# Tuning a nanobody against a phosphopantetheine-binding protein

Our target was the phosphopantetheine-binding protein of Rhizobium radiobacter.

Target sequence: MDFVEPKTATQIKVAKIWSEVLSIGPVGLDDDFFELGGDSFDATRVLTRVKEEFSKPLSFRNLVEAPVLRDFSRLIAV

Starting nanobody: QVQLQESGGGLVQPGGSLRLSCAASGTISIGSLMGWYRQAPGKERELVASIIGNDYIRYAESVEGRFTISRDNVKNTLYLQMNSLKPEDTAMYYCRDFKTKSWGQGTQVTVSS

The predicted pose of the binder on its target:
């Protein structure tokens, strides 16, 4: 999948969280968390970081239902 | 290093059933994305069904209602129950684990009268 650079402040921060949690290189807007190799333990770490950084208590279901970075970031920005 | 081995394929008449198994040689992550893919001759490999953990399941539109994906974490095995098989389901079926990026060797399913 072609890399699409994150643009908004939220997208950039979330991409960094995913990159750090998954120990991978830059995460693009069209990347899928689970296709990148994320599992339920990684998801828990992401959700904890999102709650800490954005005060947004999202659930595992939220990530599973919007697993692409672009879509997941929209949940945070709301 | 996890190795995946598919089994359960074979020749079956239209309307029949088969159960595919994908055995892992090592521990697979309980919460990873796993899936069944298929490839018919001259076609690209396509997603048939996927599962995250034991709860989040997706199916290709062409198989929904006929196929059931499931996973046994104790046996480190992924299953695909295929019912009401059609000639269009004829393909080599592959298992994939996205955490390890492993593919299996494939198992042939042939549906013909």
């Amino acid at each position: 999948m072609d890399f699409v650079e994150p643009k908004t402040a939220t997208q950039i921060k979330v991409a960094k969280i995913w990159s750090e949690v998954l120990s991978i290189g830059p995460v693009g807007l069209d990347d899928d968390f689970f296709e990148l190799g994320g599992d339920s333990f990684d998801a828990t770490r992401v959700l904890t970081r999102v709650k800490e950084e954005f005060s947004k208590p999202l659930s595992f279901r939220n990530l599973v239902e919007a697993p692409v970075l672009r879509d997941f970031s929209r949940l945070i920005a709301v | 290093q996890v190795q995946l081995q598919e089994s359960g394929g074979g020749l079956v008449q239209p309307g029949g059933s088969l159960r595919l198994s994908c055995a892992a040689s090592g521990t697979i992550s309980i919460g990873s994305l796993m899936g069944w893919y298929r490839q018919a001759p001259g076609k690209e490999r396509e997603l048939v069904a996927s599962i995250i953990g034991n709860d989040y399941i997706r199916y290709a539109e062409s198989v929904e209602g006929r196929f059931t994906i499931s996973r046994d974490n104790v046996k480190n095995t992924l299953y695909l129950q295929m019912n009401s098989l059609k000639p269009e389901d004829t393909a080599m079926y592959y298992c994939r684990d996205f955490k390890t990026k492993s593919w299996g060797q494939g198992t042939q399913v042939t549906v013909s009268s």

Every structure and binding outcome that follows was computed rather than measured.

## CDR1 and the surface around the target's D39

We begin with G31→L, numbering sequentially along each chain. The binder's G31 sat in CDR1, just grazing the target's G38, D39 and S40. The variant's predicted affinity was far lower than that of the running best, then the starting nanobody. It could not be placed reliably on the target, perhaps because leucine needed room where glycine had allowed a close approach.

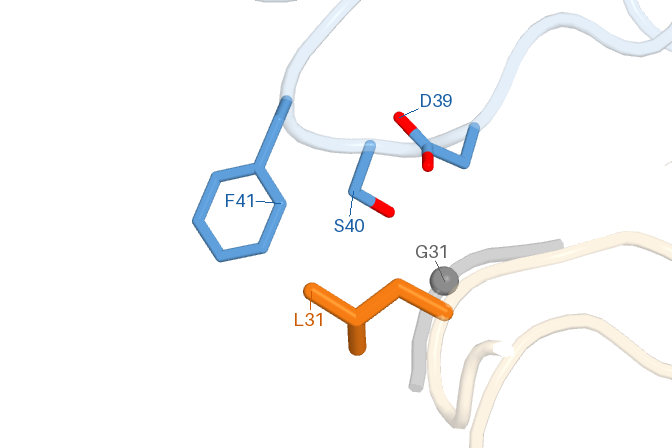
G31→L beside the target's D39, S40 and F41, with the old residue in gray, the new side chain in orange and target residues in blue. Only one of the repeated predictions is pictured each time, with dashes for its possible hydrogen bonds; some don't hold up in repeat predictions, and the text doesn't count them.

The next design, G31→S, put a small polar side chain near those same target residues. Modelled engagement faded sharply, and no dependable binding arrangement emerged. If even serine was unwelcome, the position may have needed glycine's tiny size or its backbone freedom.

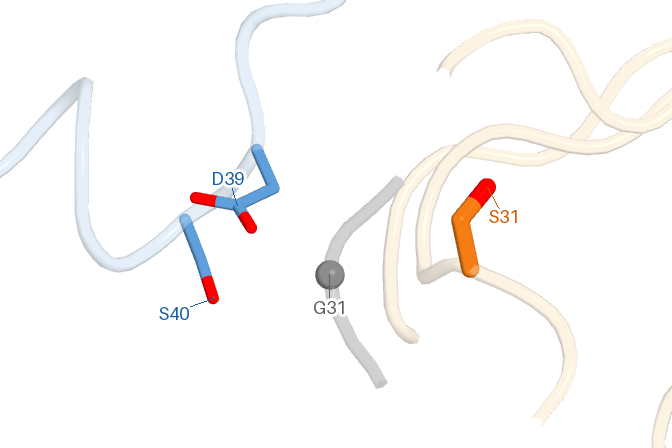
G31→S, laid onto the earlier design's pose, near the target's D39 and S40.

Now take S29→F/L33→R, both in CDR1. S29 had rested against the target's D39 and hydrogen-bonded to it, while L33 lay against the target's F34 and E35. Following these replacements, the complex showed severely impaired predicted binding, with no trustworthy pose. Losing either the serine hydroxyl or the leucine's nonpolar fit could have been responsible.

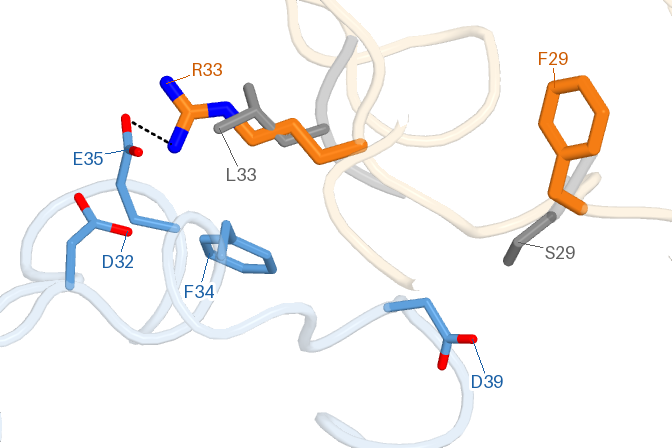
S29→F/L33→R with the target's D32, F34, E35 and D39.

G31→A/F98→L added just a methyl group near the target's G38 to S40, and removed a CDR3 ring that had leaned on the target's E35. Predicted affinity was far below that of the running best, and the binder's placement was uncertain. That fitted a need for glycine at binder position 31, although losing the ring may also have mattered.

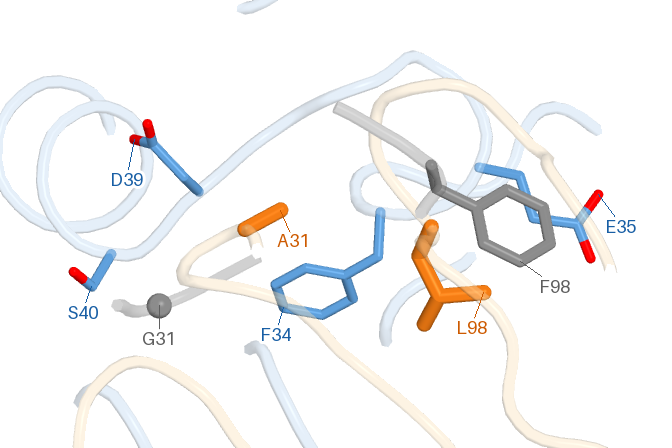
G31→A/F98→L with the target's F34, E35, D39 and S40.

## In and around the contact loops

In CDR2, R58→T shortened a residue that had only brushed the target's V64. Computed engagement fell steeply, leaving no convincing pose. So faint a contact did not explain so large a loss.

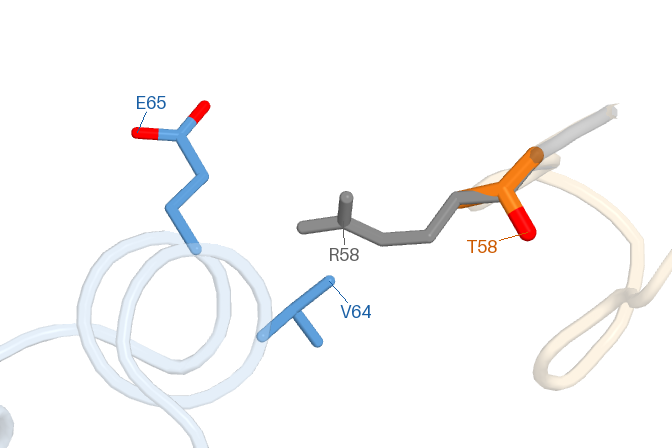
R58→T, superimposed on the earlier design's pose, near the target's V64 and E65.

Back in CDR1, I30→T put a smaller, more polar residue where isoleucine had made no lasting contact with the target. Following this replacement, the complex showed improved predicted binding, and the design became the running best. T30 made no steady contact either, but the binder's Y56 now reached the target's F60. The benefit may have been indirect, through a shift in how the loops sat.

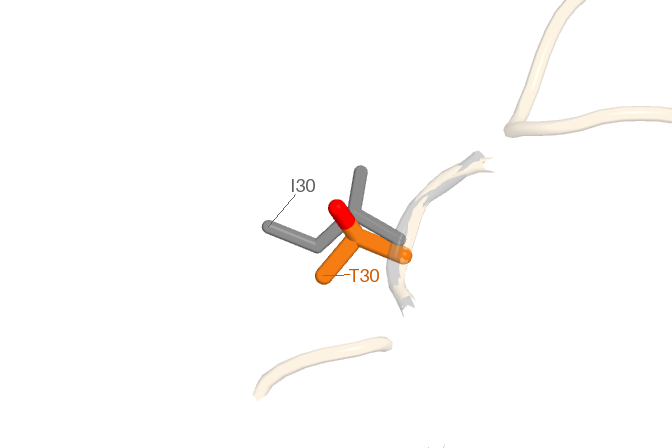
I30→T, with no target residue close enough to be drawn.

With T30 carried forward, the next design was G31→S/F98→L. In the running best, G31 formed a backbone-to-backbone hydrogen bond with the target's S40, and the binder's F98 still met the target's E35. The variant's expected affinity was far lower, and its pose was unresolved. Serine had been damaging by itself earlier, and here it may have disturbed that backbone pairing. The leucine's share remained unknown.

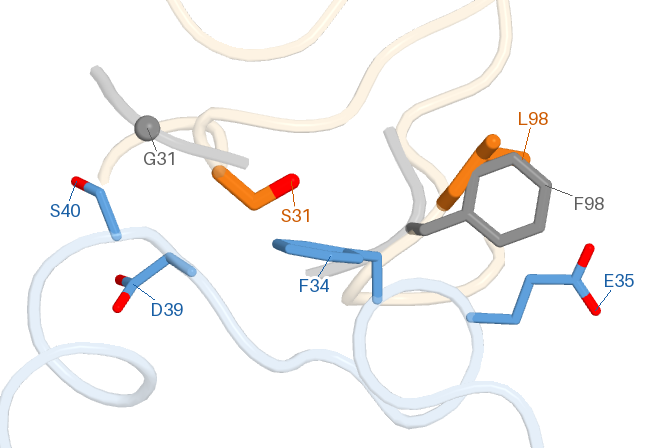
G31→S/F98→L, laid onto the earlier design's pose, with the target's F34, E35, D39 and S40.

G31→E/Y56→F changed the glycine bonded to the target's S40, along with the CDR2 tyrosine lying against the target's F60 and V64. Modelled engagement weakened greatly, with no reliable placement. Glutamate plausibly brought both bulk and negative charge too near the target's D39, but this design could not separate the two replacements.

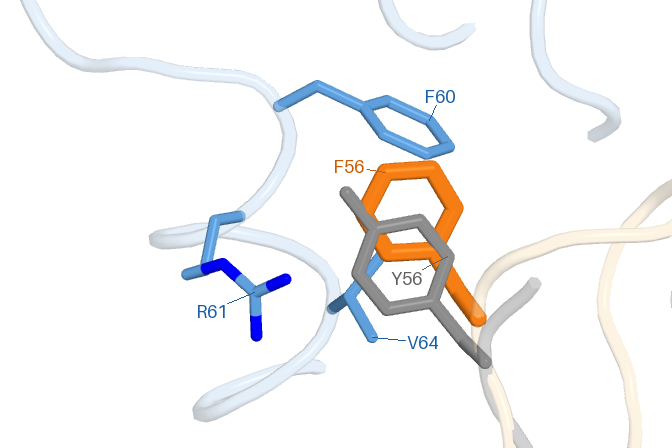
The Y56→F replacement with the target's F60, R61 and V64.

## CDR2 and the target's F34, F60 and V64

Next came I57→P, at a CDR2 position with no persistent target contact. Following the replacement, the complex showed better predicted binding, so P57 joined T30 in the running best. Proline made no steady contact either, so the contacts offered no explanation. Because its ring restricts the backbone, it may have steadied the loop beside the binder's Y56.

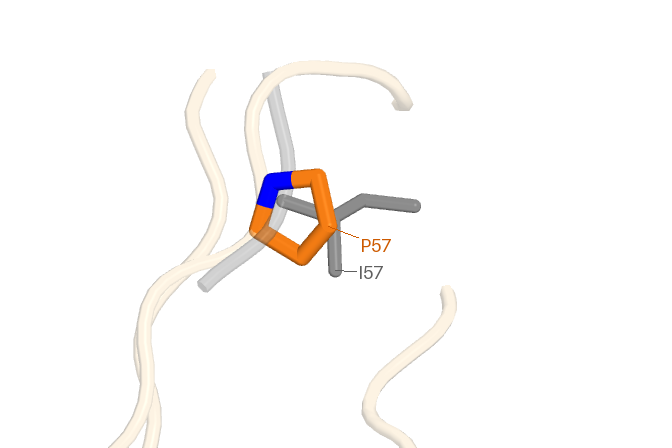
I57→P, with no target residue near enough to show.

What about moving a branch within a side chain? I52→L did that to a CDR2 residue nestled against the target's F34 and V64. Predicted affinity was lower than that of the running best. Leucine still touched both partners, which suggested that isoleucine's shape mattered as well as its hydrophobicity.

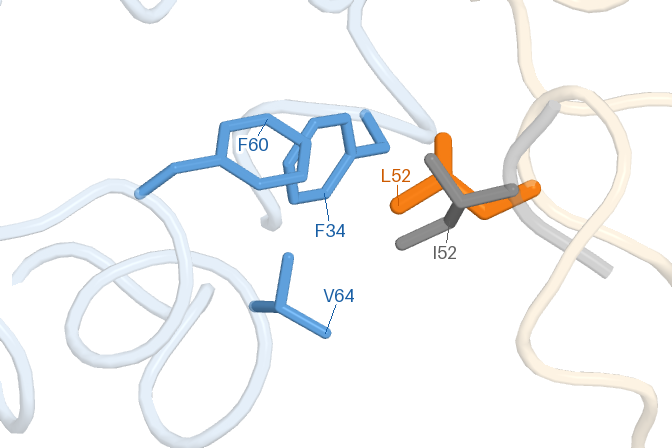
I52→L with the target's F34, F60 and V64.

Next door, G53→L added a side chain where glycine had had no regular partner on the target. Computed engagement declined, even though L53 now lay against the target's F60. Notice that an added hydrophobic contact was no guarantee of improvement. Its cost may have been a loop shape that glycine adopted more easily.

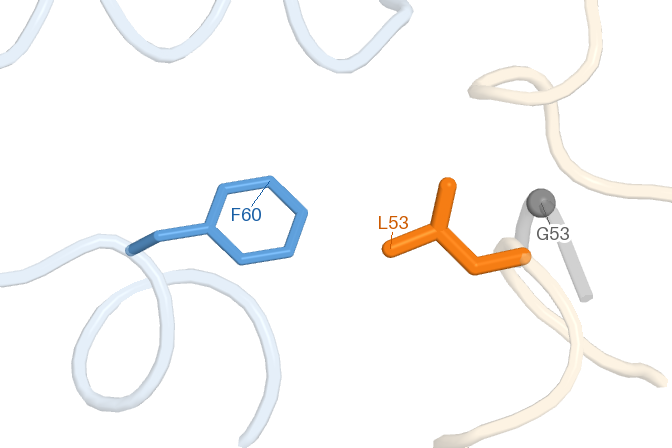
G53→L beside the target's F60.

## Across the three binding loops

G31→E/L33→F altered the CDR1 glycine paired with the target's S40 and the leucine resting on the target's F34 and E35. Following these replacements, the complex showed greatly impaired predicted binding and had no credible pose. Losing the glycine was probably enough, so we cannot say whether F33 alone would have fitted.

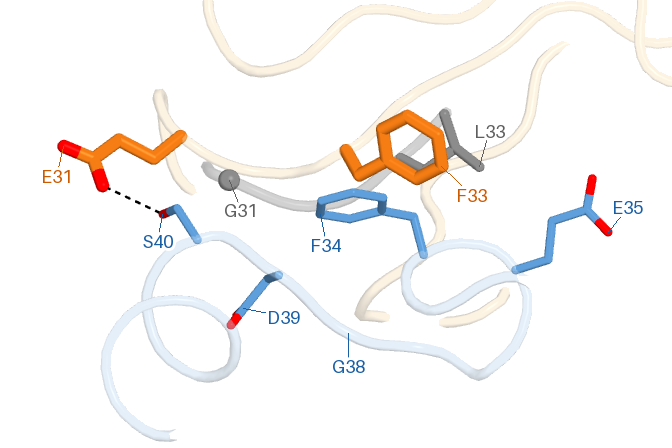
G31→E/L33→F with the target's F34, E35, G38, D39 and S40.

S32→Y/K101→T involved lighter contacts. In CDR1, S32 had skimmed the target's D39, and in CDR3, K101 had just reached the target's E35 and L36. Expected affinity was far below that of the running best, and no pose could be trusted. Tyrosine may have crowded CDR1, or removing lysine may have reduced attraction to this acidic surface.

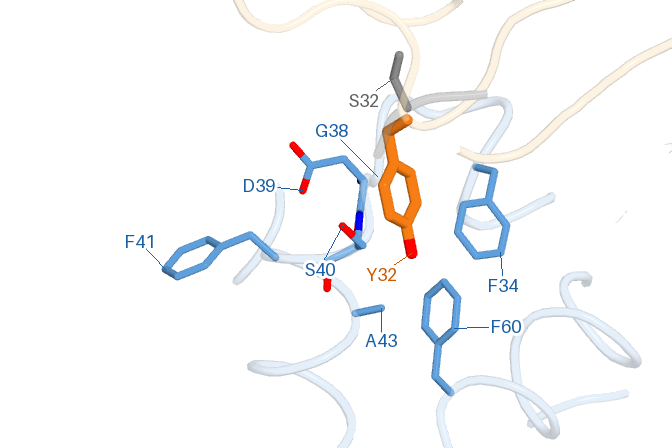
S32→Y, superimposed on the earlier design's pose, among target residues including F34, D39, S40 and F60.

Then came Y56→F/T100→S. By now Y56 lay against the target's F60, R61 and V64, whereas T100 in CDR3 had no sustained contact. Modelled engagement strengthened, and both replacements entered the running best. F56 kept the target's F60 and V64 as partners but no longer R61, and the binder's S100 made no steady contact. A plain aromatic ring may have suited that nonpolar patch, though neither replacement could be credited alone. The result also pointed to E31 as the likelier problem in G31→E/Y56→F.

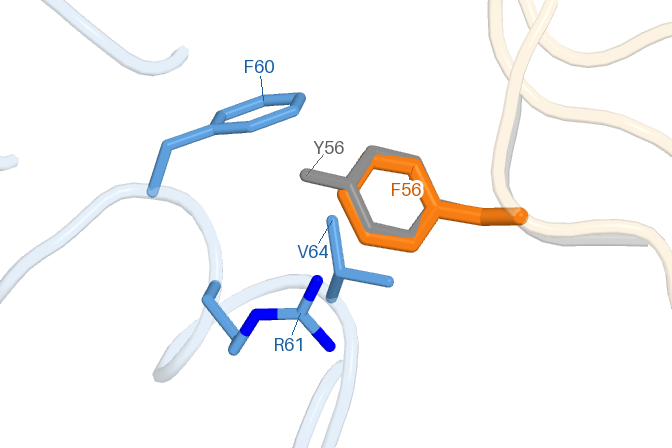
Y56→F beside the target's F60, R61 and V64.

S29→G/F98→I removed the hydroxyl-bearing side chain of the serine bonded to the target's D39, and the ring beside the target's E35. Following these replacements, the complex showed much poorer predicted binding. I98 still met the target's E35, but G29 scarcely reached its D39, and the backbone hydrogen bond between the binder's G31 and the target's S40 was gone. S29 may have helped hold CDR1 in register, although the CDR3 replacement could have contributed.

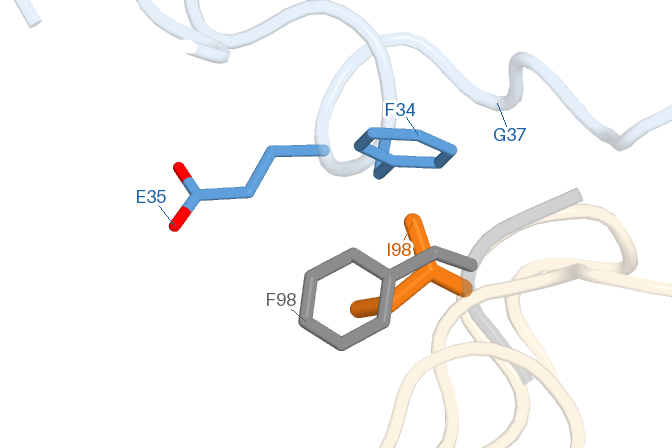
The F98→I replacement with the target's F34, E35 and G37.

L33→N/F56→D made two nonpolar binder residues polar. L33 had covered the target's F34 and E35, and F56 the target's F60 and V64. Predicted affinity was far lower than that of the running best, with no well-defined pose. Both replacements probably gave up hydrophobic packing, and aspartate would have been costly to bury, but their effects were not isolated.

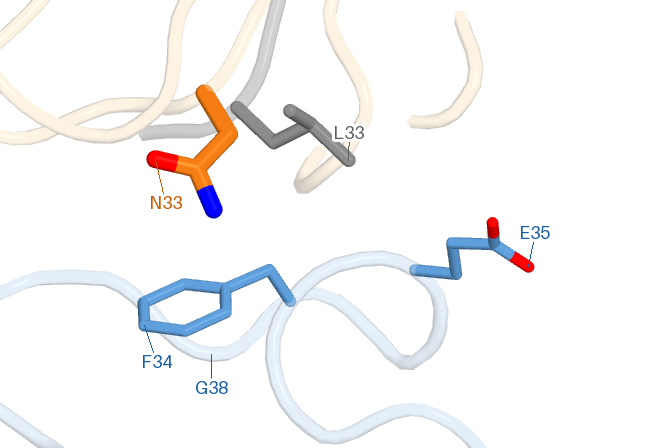
L33→N, laid onto the earlier design's pose, near the target's F34, E35 and G38.

## The whole interface

The best design overall carried I30→T/Y56→F/I57→P/T100→S. Its predicted binding was far better than the starting nanobody's, and its interface was modelled with moderate confidence.

Final nanobody: QVQLQESGGGLVQPGGSLRLSCAASGTISTGSLMGWYRQAPGKERELVASIIGNDFPRYAESVEGRFTISRDNVKNTLYLQMNSLKPEDTAMYYCRDFKSKSWGQGTQVTVSS

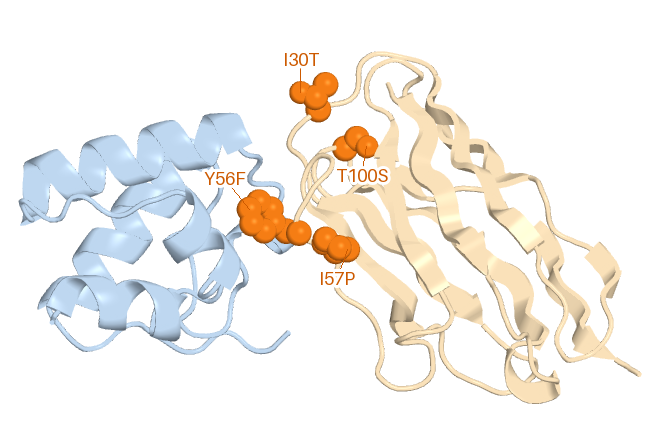
The final complex, with the target in pale blue, the binder in pale orange and side chains that differ from the start as orange spheres.

So what did this target want? Around its D39 and S40, the predictions favored small binder residues: S29 hydrogen-bonding to the aspartate, and G31 pairing with the serine's backbone. The binder's positively charged K99 formed salt bridges with the target's D39 and D42, though no alternative was tried there.

Across the target's F34, E35, F60 and V64, the predictions favored nonpolar binder side chains: aliphatic L33 and I52, and aromatic F56 and F98. Of these positions, only 52 was tested alone, and isoleucine did better than leucine. Some gains came from outside the direct contacts, through the binder's T30 and P57.

The predictions argued against adding a side chain at binder position 31, putting leucine at 53, or trading R58 for threonine. Less directly, they also disfavored stripping the hydroxyl from the binder's S29 and setting polar or charged replacements against the target's hydrophobic patch.